Shaping a minibinder against a DUF721 domain

The surface this binder covers begins on a helix rich in hydrophobic side chains, follows a short turn into another helix, and ends on strands studded with arginines. It belongs to a DUF721 domain-containing protein from the Terrabacteria group. The binder is a 93-residue miniprotein with four helices.

Target sequence: MLTAFRDILQKTARSLGIEPAMHLVQAREAWPEILGPALAGASEPRALRGGVLMVTATHALAAQEVNLRKEEILRELRRRIPQADLRQVRVVIRTPGGGGE

Starting binder sequence: SEEEIEREIEEQKRLLEKQDRLIDEMESRHPEAFRAVGEKLEEAERRGVPITVRVLYEAVGDHPELREKLREYIRHVREARRKYEELLEELER

Predicted structure:
């Protein structure tokens, strides 16, 4: 059990609800290492809520590739950020200009 | 916009870095008091007491400088949460 004041202050940030922001930043930093430069250039983690990482892809082929690798990606993210308790990766397509416009 | 979303994500990174700096300042400037608060909170956890913001202030007690830094930390965490909620709303539009 981590009981030092530092660890408790960090847990307090979690209970006050900012820890998802921290884990989103960590996921974004790991994204190119997990997917490689090509797929990471066409996809990006954009939000994390309730253990679900929302990923946007610029086009359908990138979204399909992320979906095909979902279990691998989730396993790698859980290994790198175990405290995030990631349960799911969801992919949506957002074309250049935000959602197809 | 995509640029606005990216700016908000970068702001989240800066807020999280400041969070760590505030903790570092508390520990470095008041190391013995910082450790003593940790010991009190360890005992509270052993008794099954939920560690709330009130319990944090009670553990700090009559240490004005550490108490002020704790208040700054809590204010910072709450502001960062509010900004993350704004980011989530922007992404849902």
């Amino acid at each position: 059990m981590l009981t030092a004041f530092r660890d408790i202050l960090q847990k307090t940030a979690r209970s006050l609800g900012i820890e998802p922001a921290m884990h989103l930043v960590q996921a974004r930093e790991a994204w190119p290492e997990i997917l490689g430069p090509a797929l990471a250039g066409a996809s990006e983690p954009r939000a994390l809520r309730g253990g679900v990482l929302m990923v946007t892809a610029t086009h359908a082929l990138a979204a399909q590739e992320v979906n095909l690798r979902k279990e691998e990606i989730l396993r790698e993210l859980r290994r790198r950020i175990p405290q995030a308790d990631l349960r799911q990766v969801r992919v949506v397509i957002r074309t250049p200009g935000g959602g197809g416009e | 916009s995509e640029e606005e979303i990216e700016r908000e994500i970068e702001e989240q990174k800066r807020l999280l870095e400041k969070q760590d700096r505030l903790i570092d300042e508390m520990e470095s400037r008041h190391p013995e008091a910082f450790r003593a608060v940790g010991e009190k909170l360890e005992e509270a956890e052993r008794r099954g007491v939920p560690i709330t913001v009130r319990v944090l202030y009670e553990a700090v007690g009559d240490h004005p400088e550490l108490r002020e830094k704790l208040r700054e930390y809590i204010r910072h965490v709450r502001e960062a949460r509010r900004k993350y909620e704004e980011l989530l709303e922007e992404l849902e539009r």

All structures here are modeled, so every effect on binding is a prediction, not a measurement. Each candidate adds script-chosen mutations to the baseline, the best design so far. Target residues are always identified as such, and all others belong to the binder.

The first candidate has glutamate in place of Arg35, a second-helix residue with no consistent target contact. The change is predicted to be affinity-neutral, and the starting design stays the baseline. The candidate's placement on the target is uncertain, but a charge reversal away from the interface may simply have little to act on.

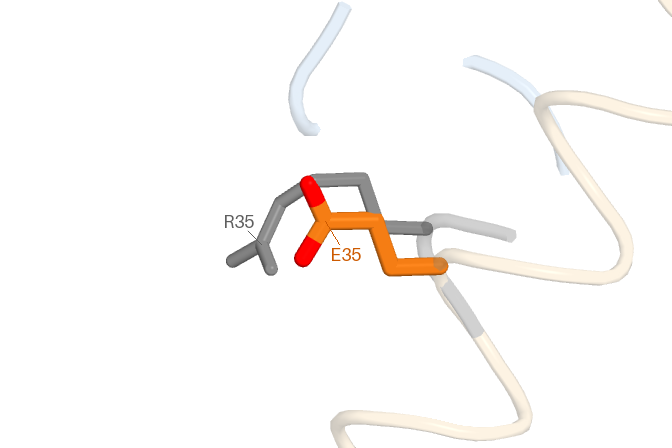
Glutamate (orange) in place of Arg35 (gray), with no target residue, otherwise blue in close-ups, near enough to draw. Each close-up shows one of several predicted models, with close polar atoms joined by dashes; the description keeps to bonds found in a majority of the models.

Next come tryptophan in place of Gln19, which grazes target Ala13 and Ile18 from the first helix, and asparagine in place of Glu42, which just reaches target Ala4 from the second. Predicted affinity decreases. No reliable bound arrangement emerges. The bulky tryptophan may fit poorly, though the two effects cannot be separated.

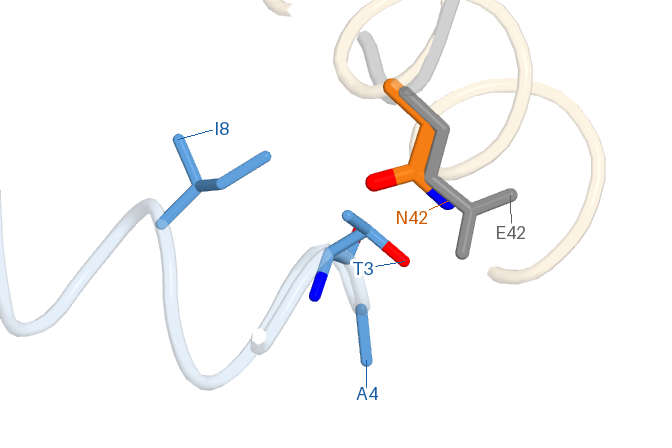
Asparagine in place of Glu42, overlaid on the baseline pose beside target Thr3, Ala4 and Ile8.

Another candidate puts lysine in place of Ile74, which brushes target Thr12 from the fourth helix, and methionine in place of Arg93, at the chain's end and in faint contact with target Arg94. It likely ranks below the baseline as a binder. Its contacts are unresolved, so a penalty for bringing charge near a hydrophobic surface is only a guess.

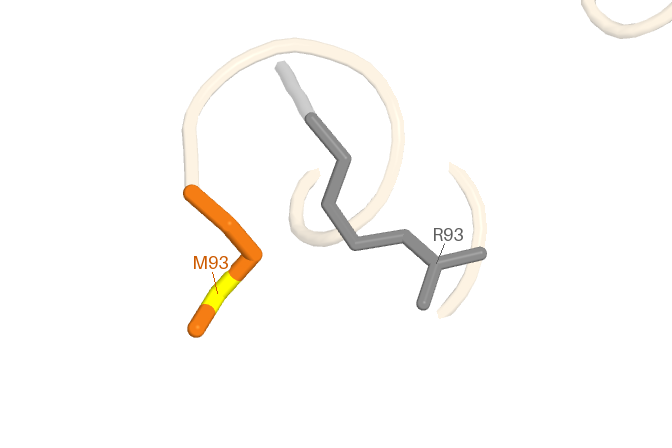
Methionine in place of Arg93, overlaid on the baseline pose, with no target residue close enough to show.

Leucine in place of Ile51 alters a loop residue that lightly touches target Ile8. In the modeled complex this is affinity-neutral, and it is not kept. The leucine does settle against target Ile8, and contacts appear elsewhere with target Leu16, Leu24 and Arg46. Added contacts evidently need not improve the prediction.

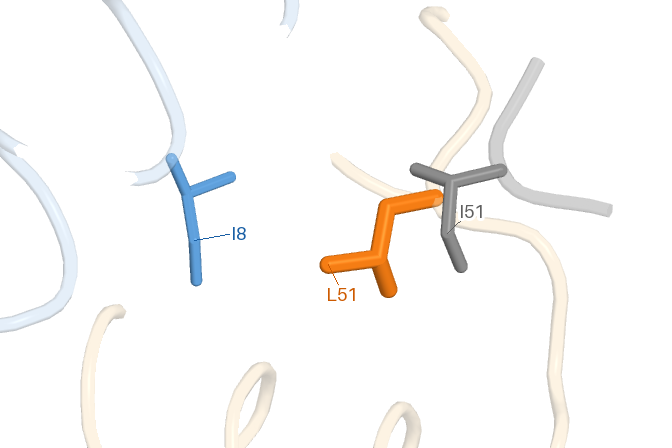
Leucine in place of Ile51, beside target Ile8.

Methionine in place of Ile74 revisits the glancing contact with target Thr12, now as a lone mutation. As a result, computed affinity decreases. There is no dependable pose to explain why. Since methionine is uncharged, charge cannot be the whole story here, and isoleucine's branched shape may help hold the binder's helices together.

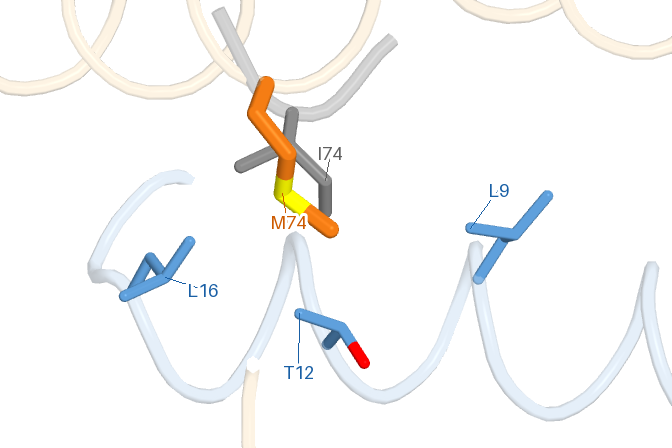
Methionine in place of Ile74, with target Leu9, Thr12 and Leu16.

Leucine in place of Glu42 removes a charge at the fringe of the interface, by target Ala4. The candidate likely ranks alongside the baseline, which stays. Its binding geometry is uncertain, but the result suggests that this glutamate contributes little.

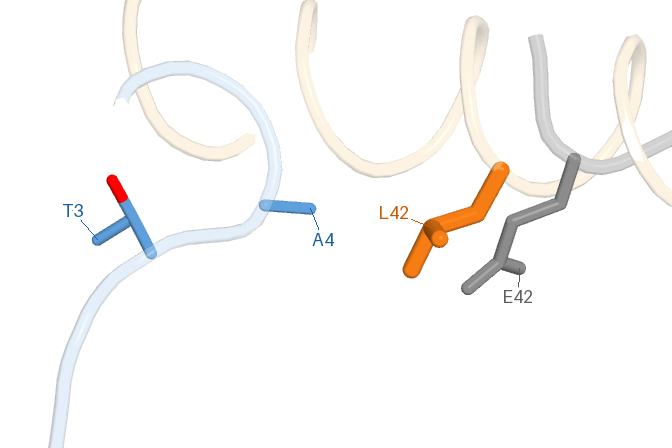
Leucine in place of Glu42, near target Thr3 and Ala4.

The next pair is tyrosine in place of Ile23, which rests against target Arg6 and Leu9 from the first helix, and valine in place of Gly38, which skims target Phe5 from the second. Together they are predicted to reduce affinity. The complex cannot be modeled with confidence. Both mutations add bulk, so either could crowd the target's helix.

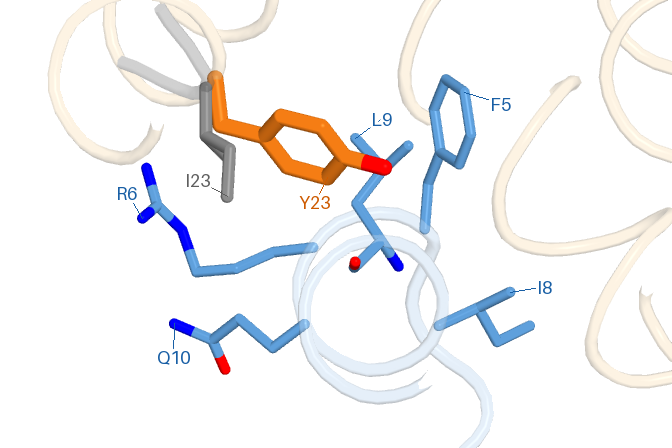
Tyrosine in place of Ile23, overlaid on the baseline pose among target Phe5, Arg6, Ile8, Leu9 and Gln10.

Histidine in place of Glu42, near target Ala4, comes with leucine in place of Tyr73. This fourth-helix tyrosine lies against target Leu9 and hydrogen-bonds to its backbone. Predicted affinity falls, and the new contacts are unclear. Leucine's side chain cannot form that bond, a plausible cause, although this pair does not isolate it.

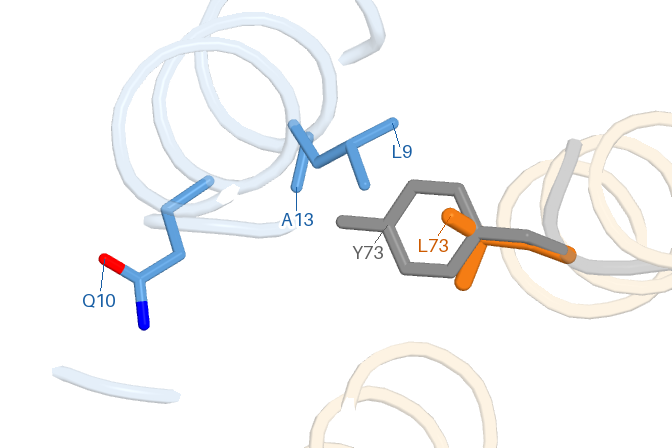
Leucine in place of Tyr73, overlaid on the baseline pose with target Leu9, Gln10 and Ala13.

Histidine in place of Tyr73 changes that same partner of target Leu9 on its own. The binder likely ranks below the baseline. No trustworthy pose results, but the loss now traces to one position. Histidine is aromatic and can form hydrogen bonds, yet it is probably too short to reach where tyrosine's hydroxyl does.

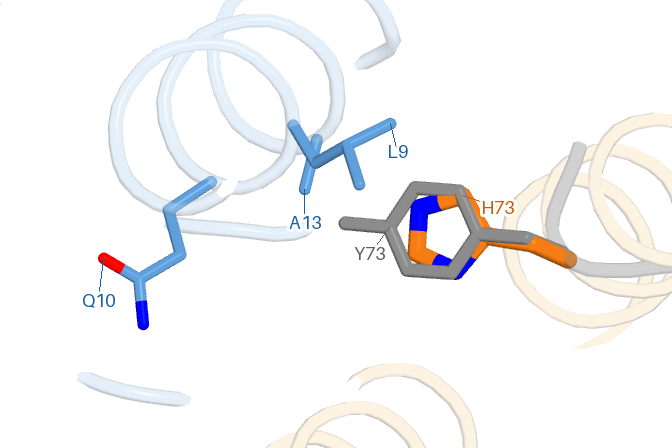
Histidine in place of Tyr73, overlaid on the baseline pose with target Leu9, Gln10 and Ala13.

Glycine in place of Asp20, which grazes target Gln10, is paired with isoleucine in place of Tyr73, beside target Leu9. Expected affinity decreases, again without a well-defined complex. Glycine may loosen the first helix, while isoleucine lacks both ring and hydroxyl. All three Tyr73 replacements are consistent with a need for tyrosine's reach and hydrogen bond.

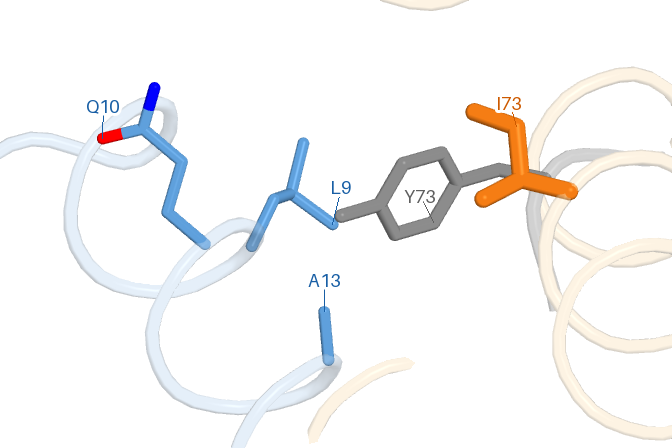
Isoleucine in place of Tyr73, overlaid on the baseline pose with target Leu9, Gln10 and Ala13.

Methionine in place of Gln19 swaps out the polar side chain that only brushes target Ala13 and Ile18. This is predicted to be a strongly affinity-enhancing change, and it becomes the baseline. Met19 nestles against target Ile18. Elsewhere, Ile9, Val60 and Tyr84 pick up target Arg46, Phe5 and Leu24, respectively, while Met26 and Phe34 let go of target Leu9. A slender, flexible, nonpolar side chain probably suits this hydrophobic spot better than glutamine's amide, and perhaps better than the rigid tryptophan tried in a pair earlier.

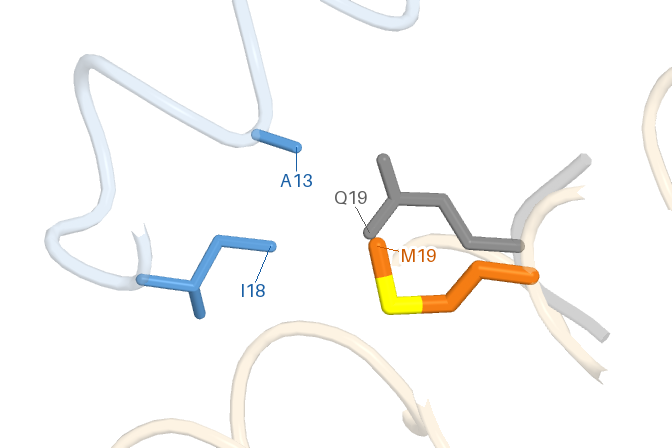
Methionine in place of Gln19, with target Ala13 and Ile18.

On that background, valine in place of Leu88 shortens a fourth-helix residue that leans on target Arg49. The candidate likely ranks above the baseline and is carried forward. Val88 meets both Ala47 and Arg49 of the target. Binder Leu16 gains target Ala21, and Met26 and Phe34 recover target Leu9. The smaller side chain may let the helix sit closer to the target's strand.

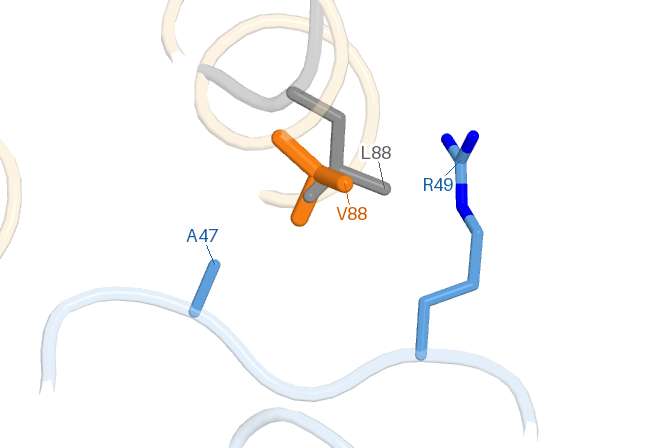
Valine in place of Leu88, with target Ala47 and Arg49.

Arginine in place of Glu72, which has no lasting target contact, arrives with histidine in place of Tyr84, further along the fourth helix. The tyrosine touches target Pro20, Ala21 and Leu24 and hydrogen-bonds to the backbone of target Leu48. Predicted affinity increases, and both mutations join the baseline.

His84 keeps all those interactions and adds packing against target Ala47 and Leu48. Other contacts shift too: Ile9 gains target Leu24 and Tyr73 gains target Ala13, while Met26 and Phe34 again lose target Leu9. The smaller ring may fit more snugly between the target's helix and strand. Arg72 stays clear of the target, but an indirect contribution cannot be excluded.

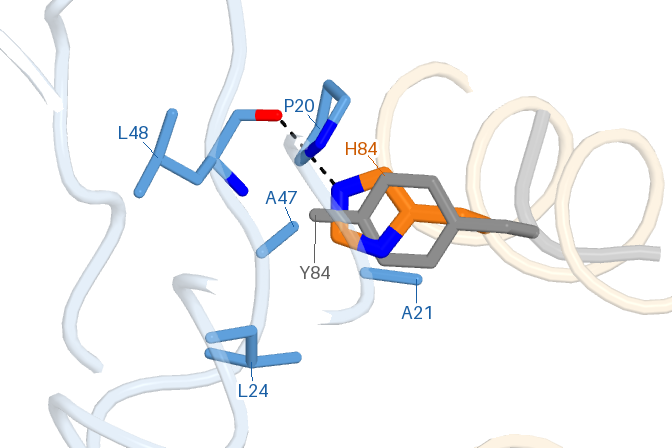
Histidine in place of Tyr84, among target Pro20, Ala21, Leu24, Ala47 and Leu48.

Glutamate in place of Val88 and valine in place of Glu92 exchange side chains a helical turn apart. Both original residues contact target Met54, and Val88 also meets target Arg49. In the modeled complex, the exchange is affinity-reducing. Glu88 lies against target Arg49 without forming a salt bridge, Val92 hardly reaches that arginine, and neither retains target Met54. Among other losses, Glu6 gives up its salt bridge to target Arg46. Nonpolar packing may matter more here than a nearby opposite charge, though either mutation could be responsible.

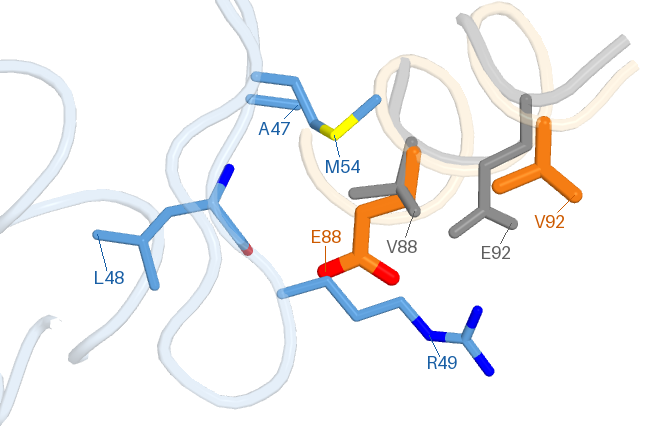
Glutamate in place of Val88 and valine in place of Glu92, with target Ala47, Leu48, Arg49 and Met54.

Next are asparagine in place of Glu6 and phenylalanine in place of Leu56. Glu6, on the first helix, forms salt bridges with target Arg28 and Arg46 but sits near the like-charged target Glu44. Leu56, on the third, rests on target Thr12. The candidate likely ranks level with the baseline and is set aside. Phe56 spreads across target Phe5, Ile8, Leu9 and Thr12, while Asn6 makes just a hydrogen bond to target Arg46, and Tyr73 loses its backbone bond. The broader packing and the lost polar interactions may cancel.

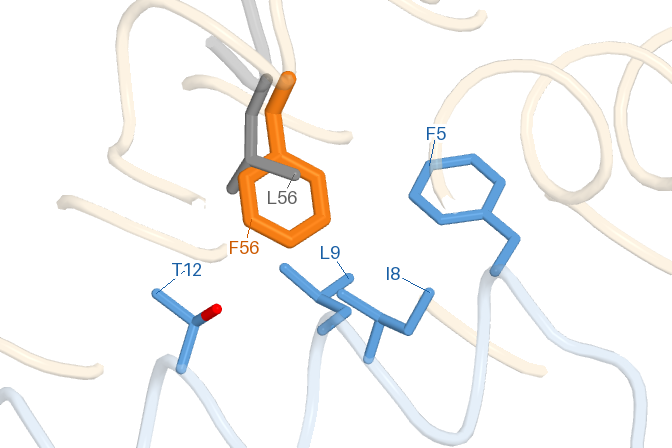
Phenylalanine in place of Leu56, with target Phe5, Ile8, Leu9 and Thr12.

Aspartate in place of Glu42 shortens a side chain that now grazes target Ala4 and Ile8. Computed affinity holds, and the baseline is unchanged. Aspartate keeps the same charge and the same faint contacts, which probably explains the tie, even though Glu90 loses a salt bridge to target Arg94.

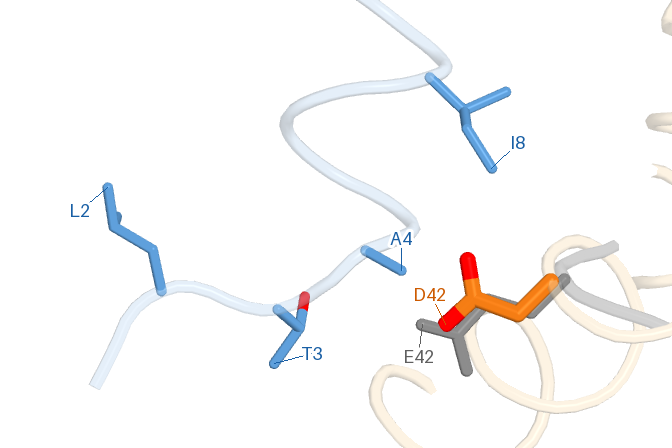
Aspartate in place of Glu42, near target Leu2, Thr3, Ala4 and Ile8.

Methionine in place of Leu41 changes a second-helix residue pressed against target Phe5 and Ile8. The mutation is predicted to be affinity-neutral and is not adopted. Met41 keeps only target Ile8, and Ile51 and Val60 lose their hold on the same patch. A new salt bridge from Glu45 to target Lys11 may make up the difference.

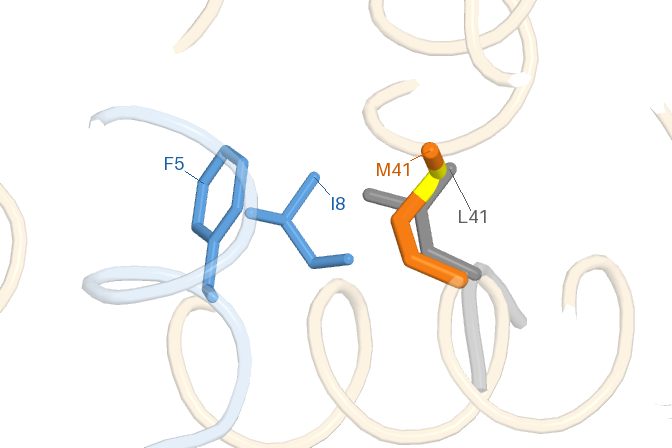
Methionine in place of Leu41, with target Phe5 and Ile8.

Valine in place of Ile9, which contacts target Leu24, Arg28 and Arg46 from the first helix, comes with arginine in place of Glu42, on the fringe by target Ala4 and Ile8. Predicted affinity holds, so the baseline stays. Val9 loses target Leu24. Arg42 packs against target Ala4 and Ile8 and forms a salt bridge with target Asp7, but also approaches the positive target Lys11. Gains and losses plausibly balance.

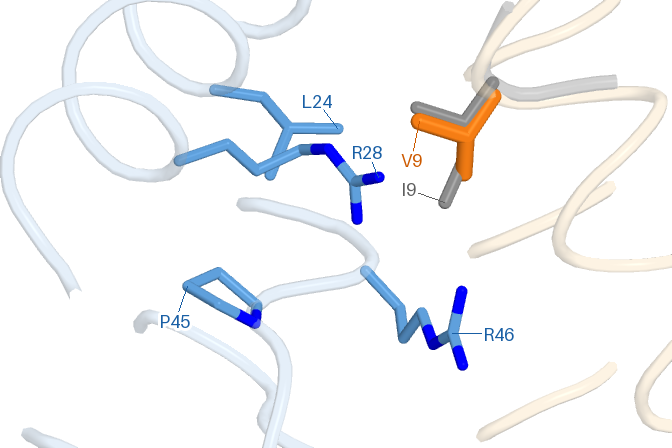
Valine in place of Ile9, with target Leu24, Arg28, Pro45 and Arg46.

The best design overall carries methionine in place of Gln19, arginine in place of Glu72, histidine in place of Tyr84 and valine in place of Leu88. It is predicted to bind far better than the starting design, and its interface is modeled with confidence.

Final binder sequence: SEEEIEREIEEQKRLLEKMDRLIDEMESRHPEAFRAVGEKLEEAERRGVPITVRVLYEAVGDHPELREKLRRYIRHVREARRKHEELVEELER

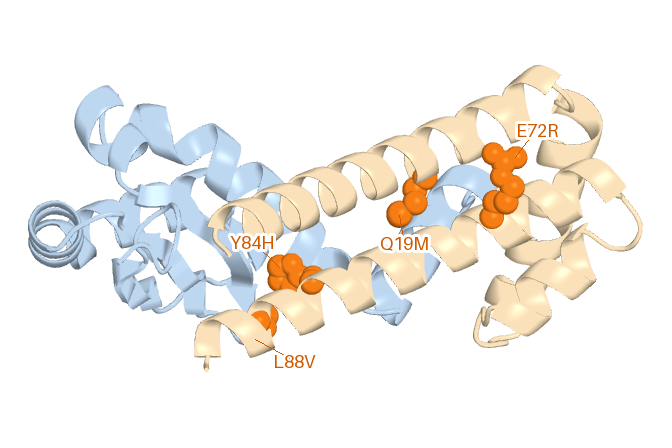
The final complex, with the target pale blue, the binder pale orange and the side chains that differ from the start as orange spheres.

The predictions favor a binder that covers the target's hydrophobic helical surface with well-fitted nonpolar side chains. Ile23, Phe34, Val37 and Leu41 gather around target Phe5, Ile8 and Leu9, while Val77 and a flexible methionine at position 19 cover target Ile18. They also favor hydrogen bonds to the target's backbone from rings of suitable reach: tyrosine at 73 and histidine at 84, the latter tested only alongside Arg72. Against the strands, a compact valine is preferred at 88. Acidic residues at 2, 6, 24, 27 and 90 pair with target arginines, though their individual worth is untested.

The models argue against replacing Tyr73 or Ile74, enlarging positions 23 and 38 together, or exchanging the side chains at 88 and 92. Changes at 35, 41, 42 and 51 offer no predicted gain among those tried. The largest predicted reward comes from turning a glancing polar contact with target Ile18 into hydrophobic packing.